# A helical minibinder on the sheet of an archaeal FMN-binding protein

A phenylalanine on a β-strand, with a tryptophan close by, marked this site on an archaeal pyridoxamine 5'-phosphate oxidase-like FMN-binding protein. Around these aromatic rings lay a sheet rich in serine, threonine and valine, with the target's N-terminal helix to one side. The binder was a 70-residue helical miniprotein.

Target sequence: MSKFQSLLGFQMDDADIDKVLTEMGIGVLSMSAEGVPYGVPLSFGYDGDDTLYFVFLGASTDLRKETYAERASVASFTTFDVNPDGSWRSVIVAGSLDRITVDDWDTAREAMADNAYQSNLLSKYELQENPNVWELKIQDRSGRAVGQQ

Starting binder: SKDMEELKKMAIKGIAVFARQEKDKYPLPVGLAAAGDVYELLGEEAFEKAFELLENGQMEEFIEFLEERS

Co-folded model of the target and the binder:
């Protein structure tokens, strides 16, 4: 047994991972183009099952997030819940990243609204004809935790 | 495989970005959460090196350690 076992935390089960993804509203989406990873902090939504949603904000045609996402077939997402008492939860998700169509906007909107971190940004951008909304279909997920949350 | 290695690099990048974003709030708990992920993704030897940096209060070097492996 590693002498660091108490510092490494415990593996989270599926229910604990769901709780973190439901309760947190921001994390880092990482994508790769030709072996060069790019990570960007984003607000996210979670449908409670197998899908994360993101809105890529900005009006520029040289948006780095969109350029990477259009080339990426897989992406990684991570979020930490870290507290002043030293307890923490960390979740890593991997899966396929795709732009959603207008037919799926209501589902994405509801998932993003349930995560309280982002405020009014989604409504401002949903008036656009072609919103820049992406989904990550979860293929693998894991989490570790120390302490009671 | 090449796909699994690329996923590890993306995950390490995400951890490094999040840790750099959050380090000023609760440096040690942020570092320990990130180090636990290092253990899971890169194994015990990498974790031991990362933990030494945290133990010594070398948070910037710890994040650079992650960035070098992304």
């Amino acid at each position: 047994m590693s002498k660091f076992q108490s510092l490494l935390g415990f593996q989270m089960d599926d229910a604990d991972i769901d709780k973190v993804l439901t309760e947190m509203g921001i994390g880092v989406l990482s994508m790769s183009a030709e072996g060069v990873p790019y990570g960007v902090p984003l607000s996210f939504g979670y449908d409670g099952d197998d899908t994360l949603y993101f809105v890529f904000l900005g009006a520029s045609t040289d948006l780095r997030k969109e350029t990477y996402a259009e080339r990426a077939s897989v992406a990684s997402f991570t979020t930490f819940d870290v507290n002043p008492d030293g307890s923490w939860r960390s979740v890593i998700v991997a899966g396929s990243l795709d732009r959603i169509t207008v037919d799926d906007w209501d589902t994405a909107r509801e998932a993003m609204a349930d995560n309280a971190y982002q405020s009014n940004l989604l409504s401002k951008y949903e008036l656009q004809e072609n919103p820049n909304v992406w989904e990550l279909k979860i293929q693998d997920r894991s989490g570790r935790a120390v302490g009671q949350q | 495989s090449k796909d699994m290695e690329e996923l590890k690099k993306m995950a390490i990048k995400g951890i490094a970005v999040f840790a750099r974003q959050e380090k000023d709030k609760y440096p040690l708990p942020v570092g320990l959460a990130a180090a636990g992920d290092v253990y899971e993704l890169l194994g015990e030897e990498a974790f031991e090196k990362a933990f030494e940096l945290l133990e010594n209060g070398q948070m910037e070097e710890f994040i650079e350690f992650l960035e070098e492996r992304s």

Every structure and every effect on binding described here came from computation, not experiment.

In the starting model, binder helix 1 ran across the sheet from target S32 to F80. Helix 2 lay against target W88, S90 and R144, while helix 3 met target F4, L7 and L8. Each trial was built on the best design up to that point, the baseline, and compared with it.

## Trial 1: E22M

The predicted effect of E22M on binding was essentially null, and the starting design remained the baseline. Neither glutamate nor methionine at this helix 1 position kept a steady contact with the target, so the added hydrophobic surface apparently had nothing to settle against.

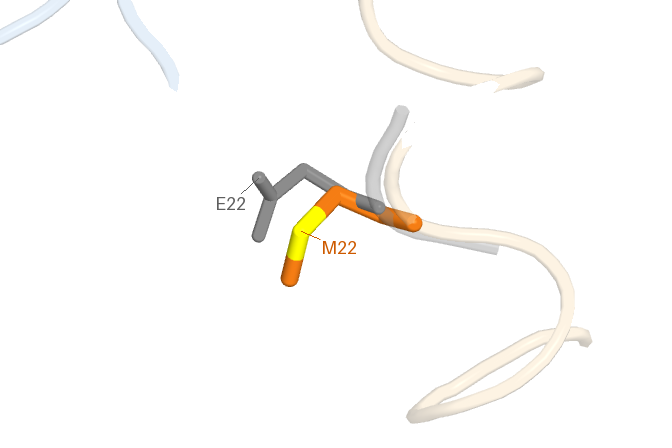
E22M, with no target residue near enough to draw; close-ups show the old side chain in gray, the new one in orange and target residues in blue. The close-ups each come from a single predicted structure, whose polar contacts are dashed; the description keeps to bonds found in a majority of the models.

## Trial 2: K13R/F18L/P29Q

K13R/F18L/P29Q was computed to bind more tightly and became the baseline. In helix 1, arginine rested on target P37 just as lysine had. F18 had touched only target F80, whereas L18 reached V28, T78 and T79 as well, suggesting that a branched side chain fitted the sheet better than a flat ring.

In helix 2, Q29 kept proline's contact with target G86, added V82 and hydrogen-bonded to the backbone of N83. Binder E22 and V30 also came against target F80, while binder I15 left it. This trial alone could not divide the credit among the changes.

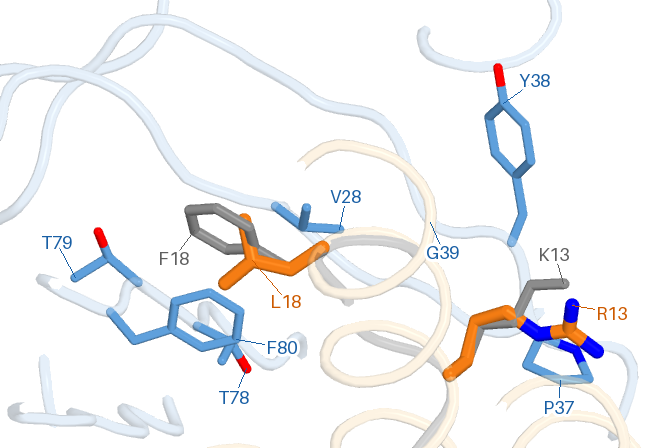
F18L and K13R, with target V28, P37, T78, T79 and F80.

## Trial 3: Q29P

Taken on its own, Q29P appeared to disfavor binding in the model, so glutamine stayed. Proline still touched target G86, but gave up V82 and the hydrogen bond to the N83 backbone. Elsewhere, binder Y26 gained target N83, while binder L7 and M10 lost target A94 and A75, respectively. The reversal showed that glutamine contributed in this background, plausibly through its longer reach and its amide.

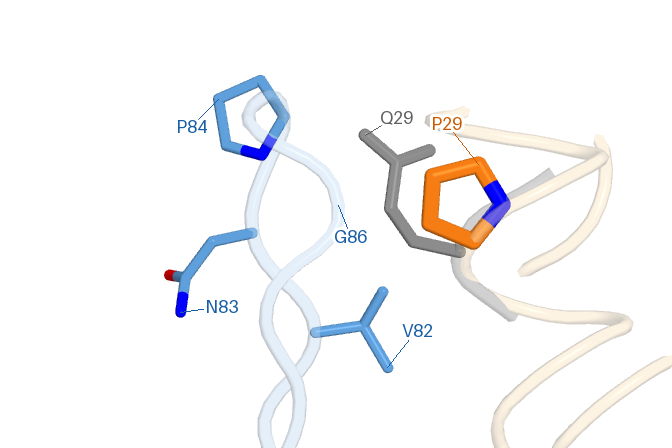
Q29P, with target V82, N83, P84 and G86.

## Trial 4: A19F/A33F

With A19F/A33F, predicted binding got much worse, and both alanines were retained. A19 in helix 1 had only grazed target F80, while A33 in helix 2 sat against F80 and W88. The variant could not be placed on the target with confidence. A ring at position 33 may have crowded those aromatics, though the change at 19 could also have been responsible.

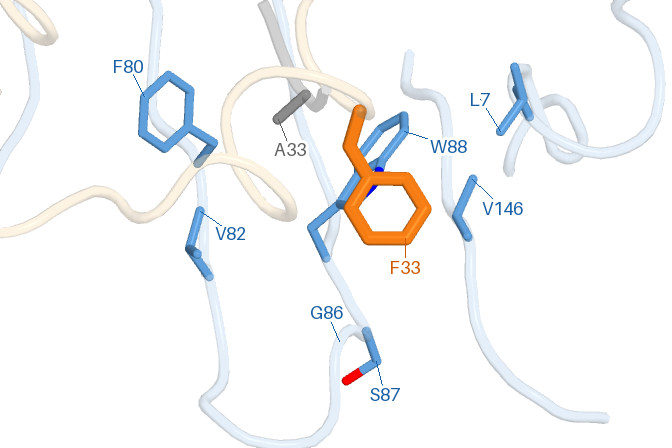
A33F, with the variant laid onto the earlier design's pose, near target F80, V82 and W88.

## Trial 5: Q21R/F47L

Against the baseline, Q21R/F47L sharply lowered predicted affinity and was dropped. Q21 in helix 1 had rested on target P41, but arginine merely brushed P41 and I26. In helix 3, leucine kept target L8 and lost the contact that F47 had made with target F4.

New contacts formed elsewhere, including a hydrogen bond from binder E44 to the backbone of target M1, but did not compensate. Poorer packing at either changed position could have caused the loss.

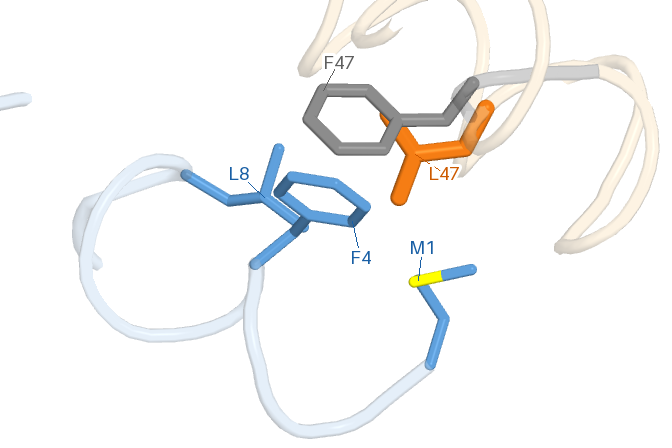
F47L, with target M1, F4 and L8.

## Trial 6: G14A/L18F/Y39M

G14A/L18F/Y39M was predicted to be strongly affinity-lowering, and the baseline stood. No reliable pose emerged, leaving only the old contacts to interpret. G14 in helix 1 had made a backbone hydrogen bond to target S30, L18 had spanned target V28 and T78 to F80, and Y39 in helix 2 had leaned on target L8. Where a backbone comes that close to a sheet, even a methyl group may be too much, but G14A was not tested alone.

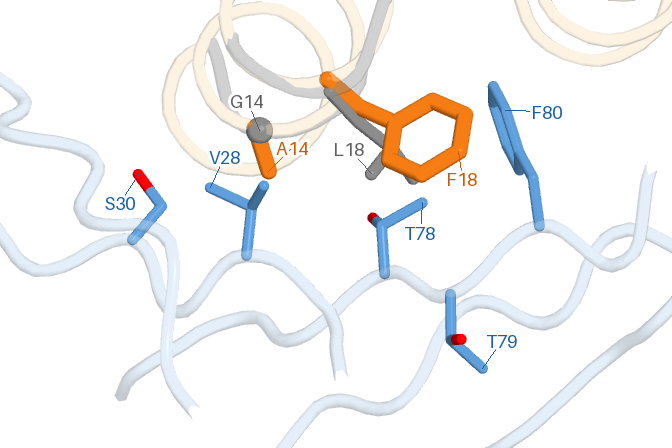
L18F and G14A, with target V28, S30, T78, T79 and F80.

## Trial 7: A11F/G14S

The computed effect of A11F/G14S was highly unfavorable, and neither change was kept. A11 in helix 1 had lightly touched target S76, T78 and I92, about a turn from where binder G14 met target S30. The variant had no trustworthy placement. Both changes added bulk to the same face of the helix, which could have held it off the sheet.

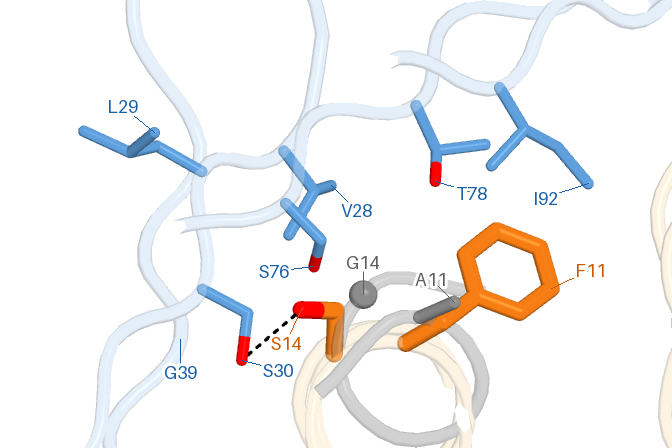
G14S and A11F, with target V28, S30, S76, T78 and I92.

## Trial 8: Y39E/E40S

Much weaker binding was computed for Y39E/E40S, which was set aside. Y39 had lain against target L8, and E40 had hydrogen-bonded to target Q11 and formed a salt bridge with R144. The changes removed an aromatic ring and moved the negative charge one position along helix 2. Losing either the packing or the charge pairing might have mattered, but the modelled complex was too uncertain to tell.

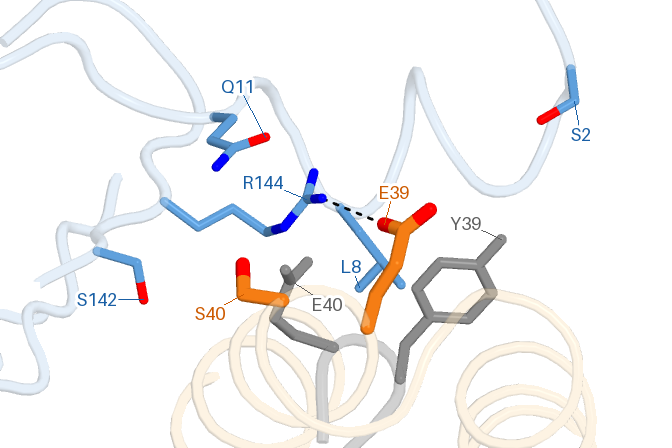
E40S and Y39E, with target L8, Q11 and R144.

## Trial 9: R13K/E22M

Taken together, R13K/E22M appeared to favor binding in the model, and the pair was carried forward. Position 13 stayed on target P37. M22 kept glutamate's contact with target F80 and extended to V82, a nonpolar patch well suited to methionine. Binder A34 also gained target F80, although contacts with target A94 and A75 were lost.

E22M had made no real difference in trial 1, when position 22 had no steady partner. The changes of trial 2 may have brought it within reach of the patch, though a contribution from R13K could not be excluded.

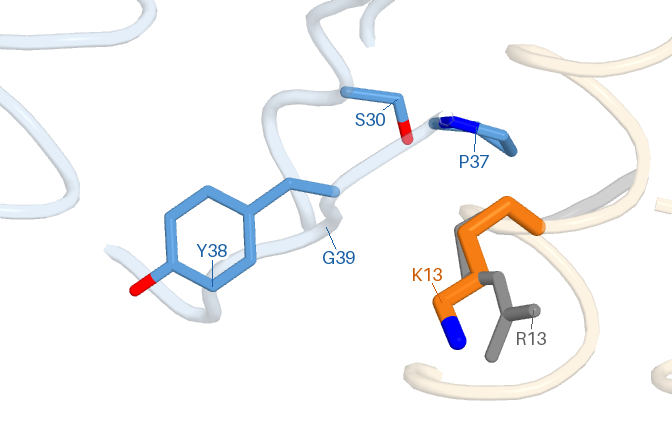
R13K, with target S30, P37, Y38 and G39.

## Trial 10: D37F

With D37F, modelled binding got far worse, so aspartate stayed. D37 in helix 2 had hydrogen-bonded to target S90 and touched I92. Phenylalanine spread over target S90 to I92 and S142 to R144, but could not make the hydrogen bond, and binder M22 slipped off target V82. A wider footprint was therefore no advantage here, perhaps because the ring covered polar groups without offering them a partner.

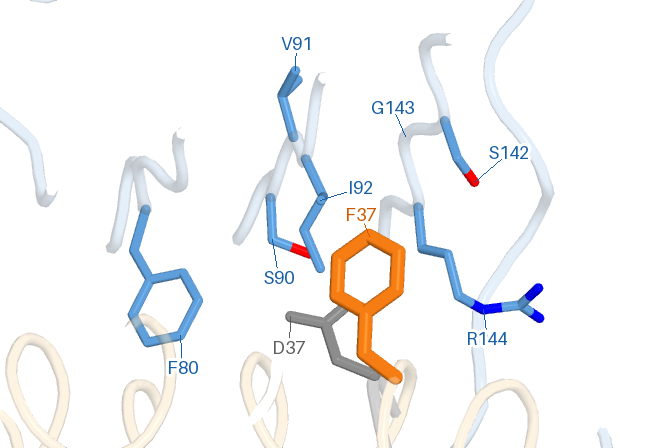
D37F, with target S90, V91, I92, S142, G143 and R144.

## Trial 11: K13M

Relative to the baseline, K13M raised predicted affinity and was adopted. Both side chains lay on target P37, and nothing shifted elsewhere, so the contacts did not explain the gain. One reasonable reading was that methionine offered the proline ring a similarly flexible chain without the cost of partly burying a charge.

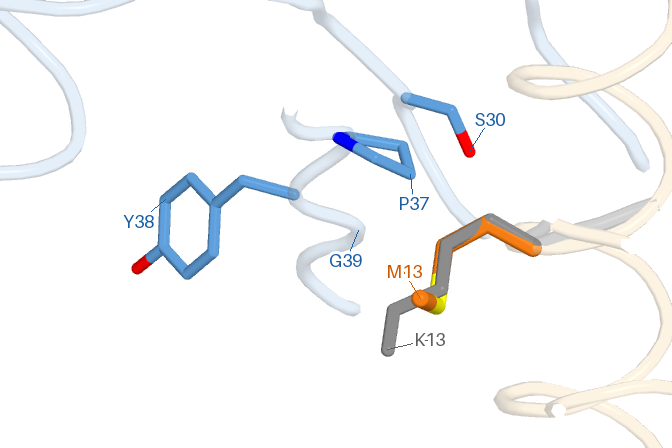
K13M, with target S30, P37, Y38 and G39.

## Trial 12: M13L/Y39L

M13L/Y39L came out as affinity-lowering in the prediction and was not kept. L13 added target Y38 and G39 to the P37 contact. However, where Y39 had rested on target S2 and L8, the shorter L39 scarcely reached L8. Binder Q29 also lost its hydrogen bond to target N83, and binder V17 and V30 lost target G39 and V82, respectively. These losses may have outweighed the new packing, with either change at fault.

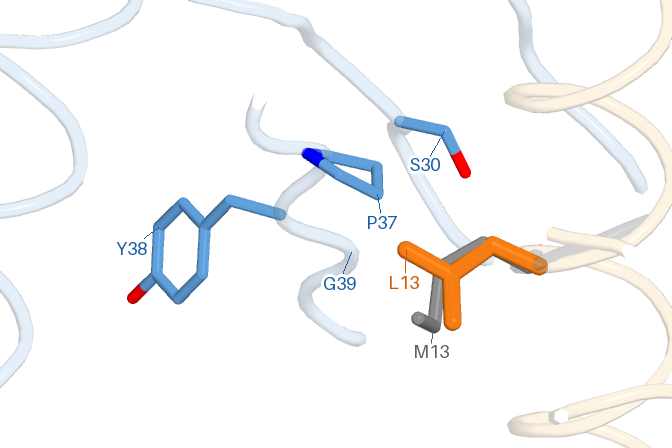
M13L, with target S30, P37, Y38 and G39.

## Trial 13: Q29P/G36A

The predicted effect of Q29P/G36A was favorable, and the pair entered the baseline. Proline again gave up the hydrogen bond to target N83, though this time it held V82 as well as G86. Further along helix 2, G36 had hardly touched target L8 and R144, whereas alanine settled against L8 and W88. Binder L32 lost its own contact with target W88.

Since Q29P alone had been unfavorable in an earlier background, G36A was the likelier source of the gain. Its methyl group may have filled a small hydrophobic gap, and alanine also stabilizes a helix better than glycine.

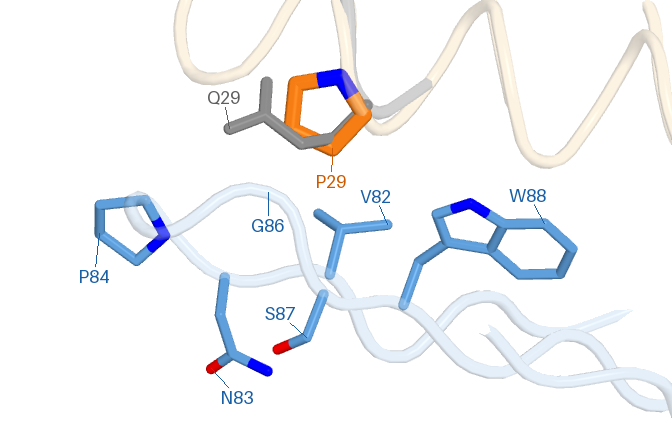
Q29P, with target V82, N83, P84, G86 and W88.

## Trial 14: K9E/M13F/E48K

K9E/M13F/E48K was computed to bind far more weakly, leaving the baseline unchanged. K9 in helix 1 had had no steady partner, M13 had lain on target P37, and E48 in helix 3 had touched target F4. Without a dependable pose for the variant, the effect of a rigid ring at 13 could not be told apart from that of the charge reversals.

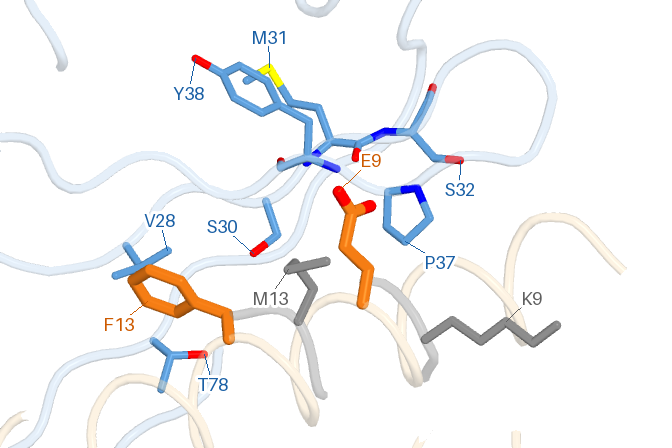
M13F and K9E, with the variant laid onto the earlier design's pose, near target S30, S32, P37 and Y38.

## Trial 15: E40Y

On its own, E40Y appeared to disfavor binding strongly in the model, and glutamate was retained. E40 had formed a salt bridge with target R144, whereas tyrosine found no lasting contact. Unlike trial 8, this trial isolated position 40, and it suggested that the charge pair helped to anchor helix 2.

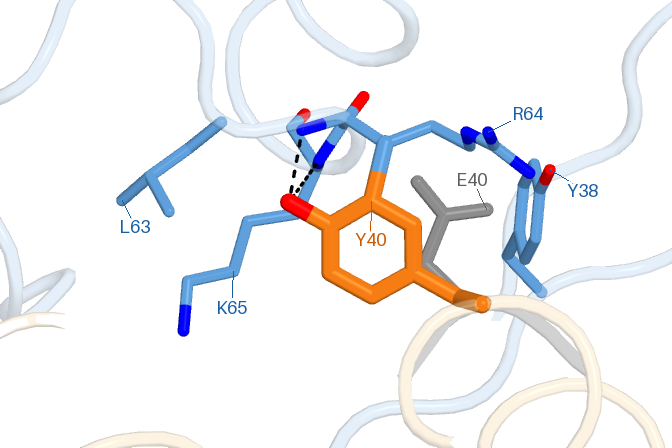
E40Y, with the old binder laid onto the new pose, near target Y38, L63, R64 and K65.

## Trial 16: Y39E/F47A

With Y39E/F47A, predicted binding got worse, and both aromatics stayed. E39 exchanged tyrosine's packing against target L8 for a salt bridge with R144. F47 had covered target F4, L7 and L8, but alanine reached only F4. Binder L32 and A36 gained target W88 and R144, respectively. The new contacts apparently did not repay the loss of hydrophobic cover on the target's helix.

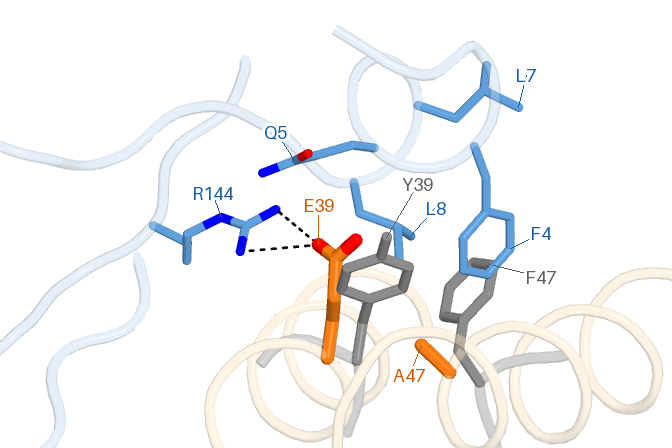
Y39E and F47A, with target F4, L7, L8 and R144.

## Trial 17: L18R/F47G

Compared with the baseline, L18R/F47G greatly lowered expected affinity and was discarded. L18 had sat on target V28 and T78 to F80, and F47 on target F4, L7 and L8. The variant's position on the target was unresolved. A charge in a largely nonpolar patch and the removal of a ring from helix 3 were both plausible causes.

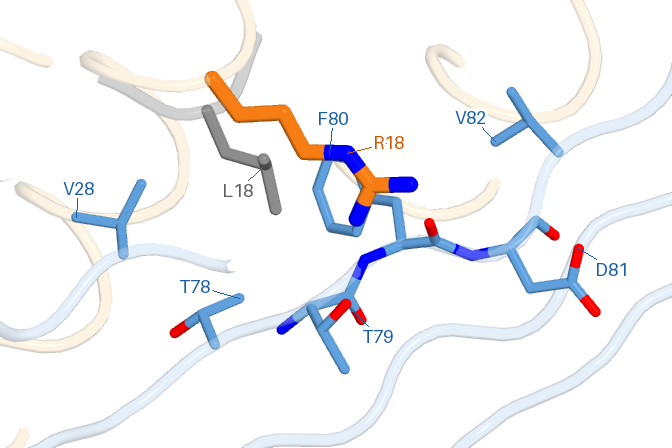
L18R, with the variant laid onto the earlier design's pose, near target V28, T78, F80 and V82.

## Trial 18: G14F/Q21L/S70M

G14F/Q21L/S70M was predicted to be severely affinity-lowering and was not adopted. G14 had hydrogen-bonded through its backbone to target S30, Q21 had rested on target P41, and the binder's terminal S70 had just brushed target P37. No convincing complex was obtained. A clash from the ring at 14 would fit the other glycine replacements, though all of them came with additional changes.

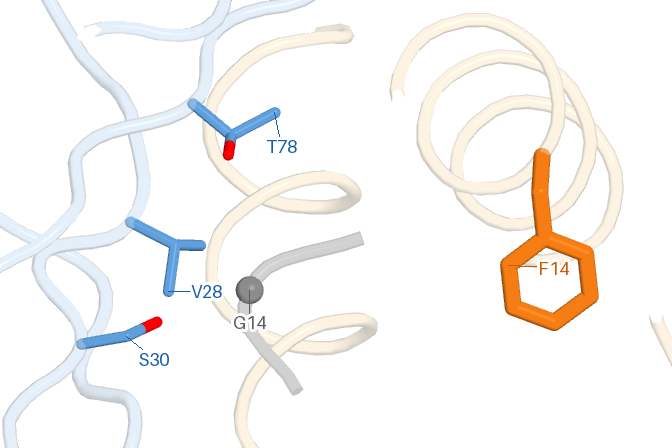
G14F, with the variant laid onto the earlier design's pose, near target V28, S30 and T78.

## The best design and what the target wants

The best design was the variant from trial 13: SKDMEELKKMAIMGIAVLARQMKDKYPLPVGLAAAADVYELLGEEAFEKAFELLENGQMEEFIEFLEERS

It differed from the start by K13M/F18L/E22M/G36A, position 29 having returned to proline. Its predicted binding was far better than that of the starting design, and its interface was modelled with confidence.

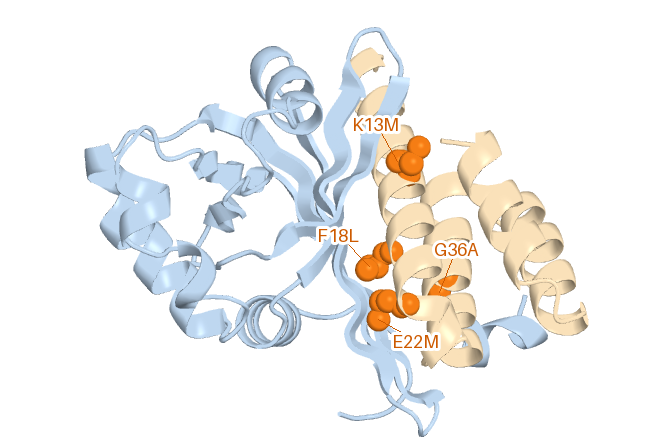
The whole final complex, with the target in pale blue, the binder in pale orange and the side chains that differ from the start as orange spheres.

The predictions favored a binder that surrounded target F80, V82 and W88 with aliphatic side chains: leucine at 18, methionine at 22 and alanines at 33, 34 and 36. They preferred methionine to lysine at 13, against target P37. Glutamine at 29 beat proline in the only direct comparison, although proline was tolerated alongside A36. On the target's N-terminal helix, the favored designs kept the aromatic rings of binder Y39 and F47.

The predictions also favored keeping the polar anchors: binder D37 on target S90, binder E40 on target R144, and the backbone of binder G14 on target S30. The clearest things to avoid were aromatic replacements at 37 and 40, each very costly on its own. With less certainty, because the changes came in combination, the predictions argued against any side chain at 14, bulk at 11 or 33, a charge at 18, and smaller residues at 39 or 47.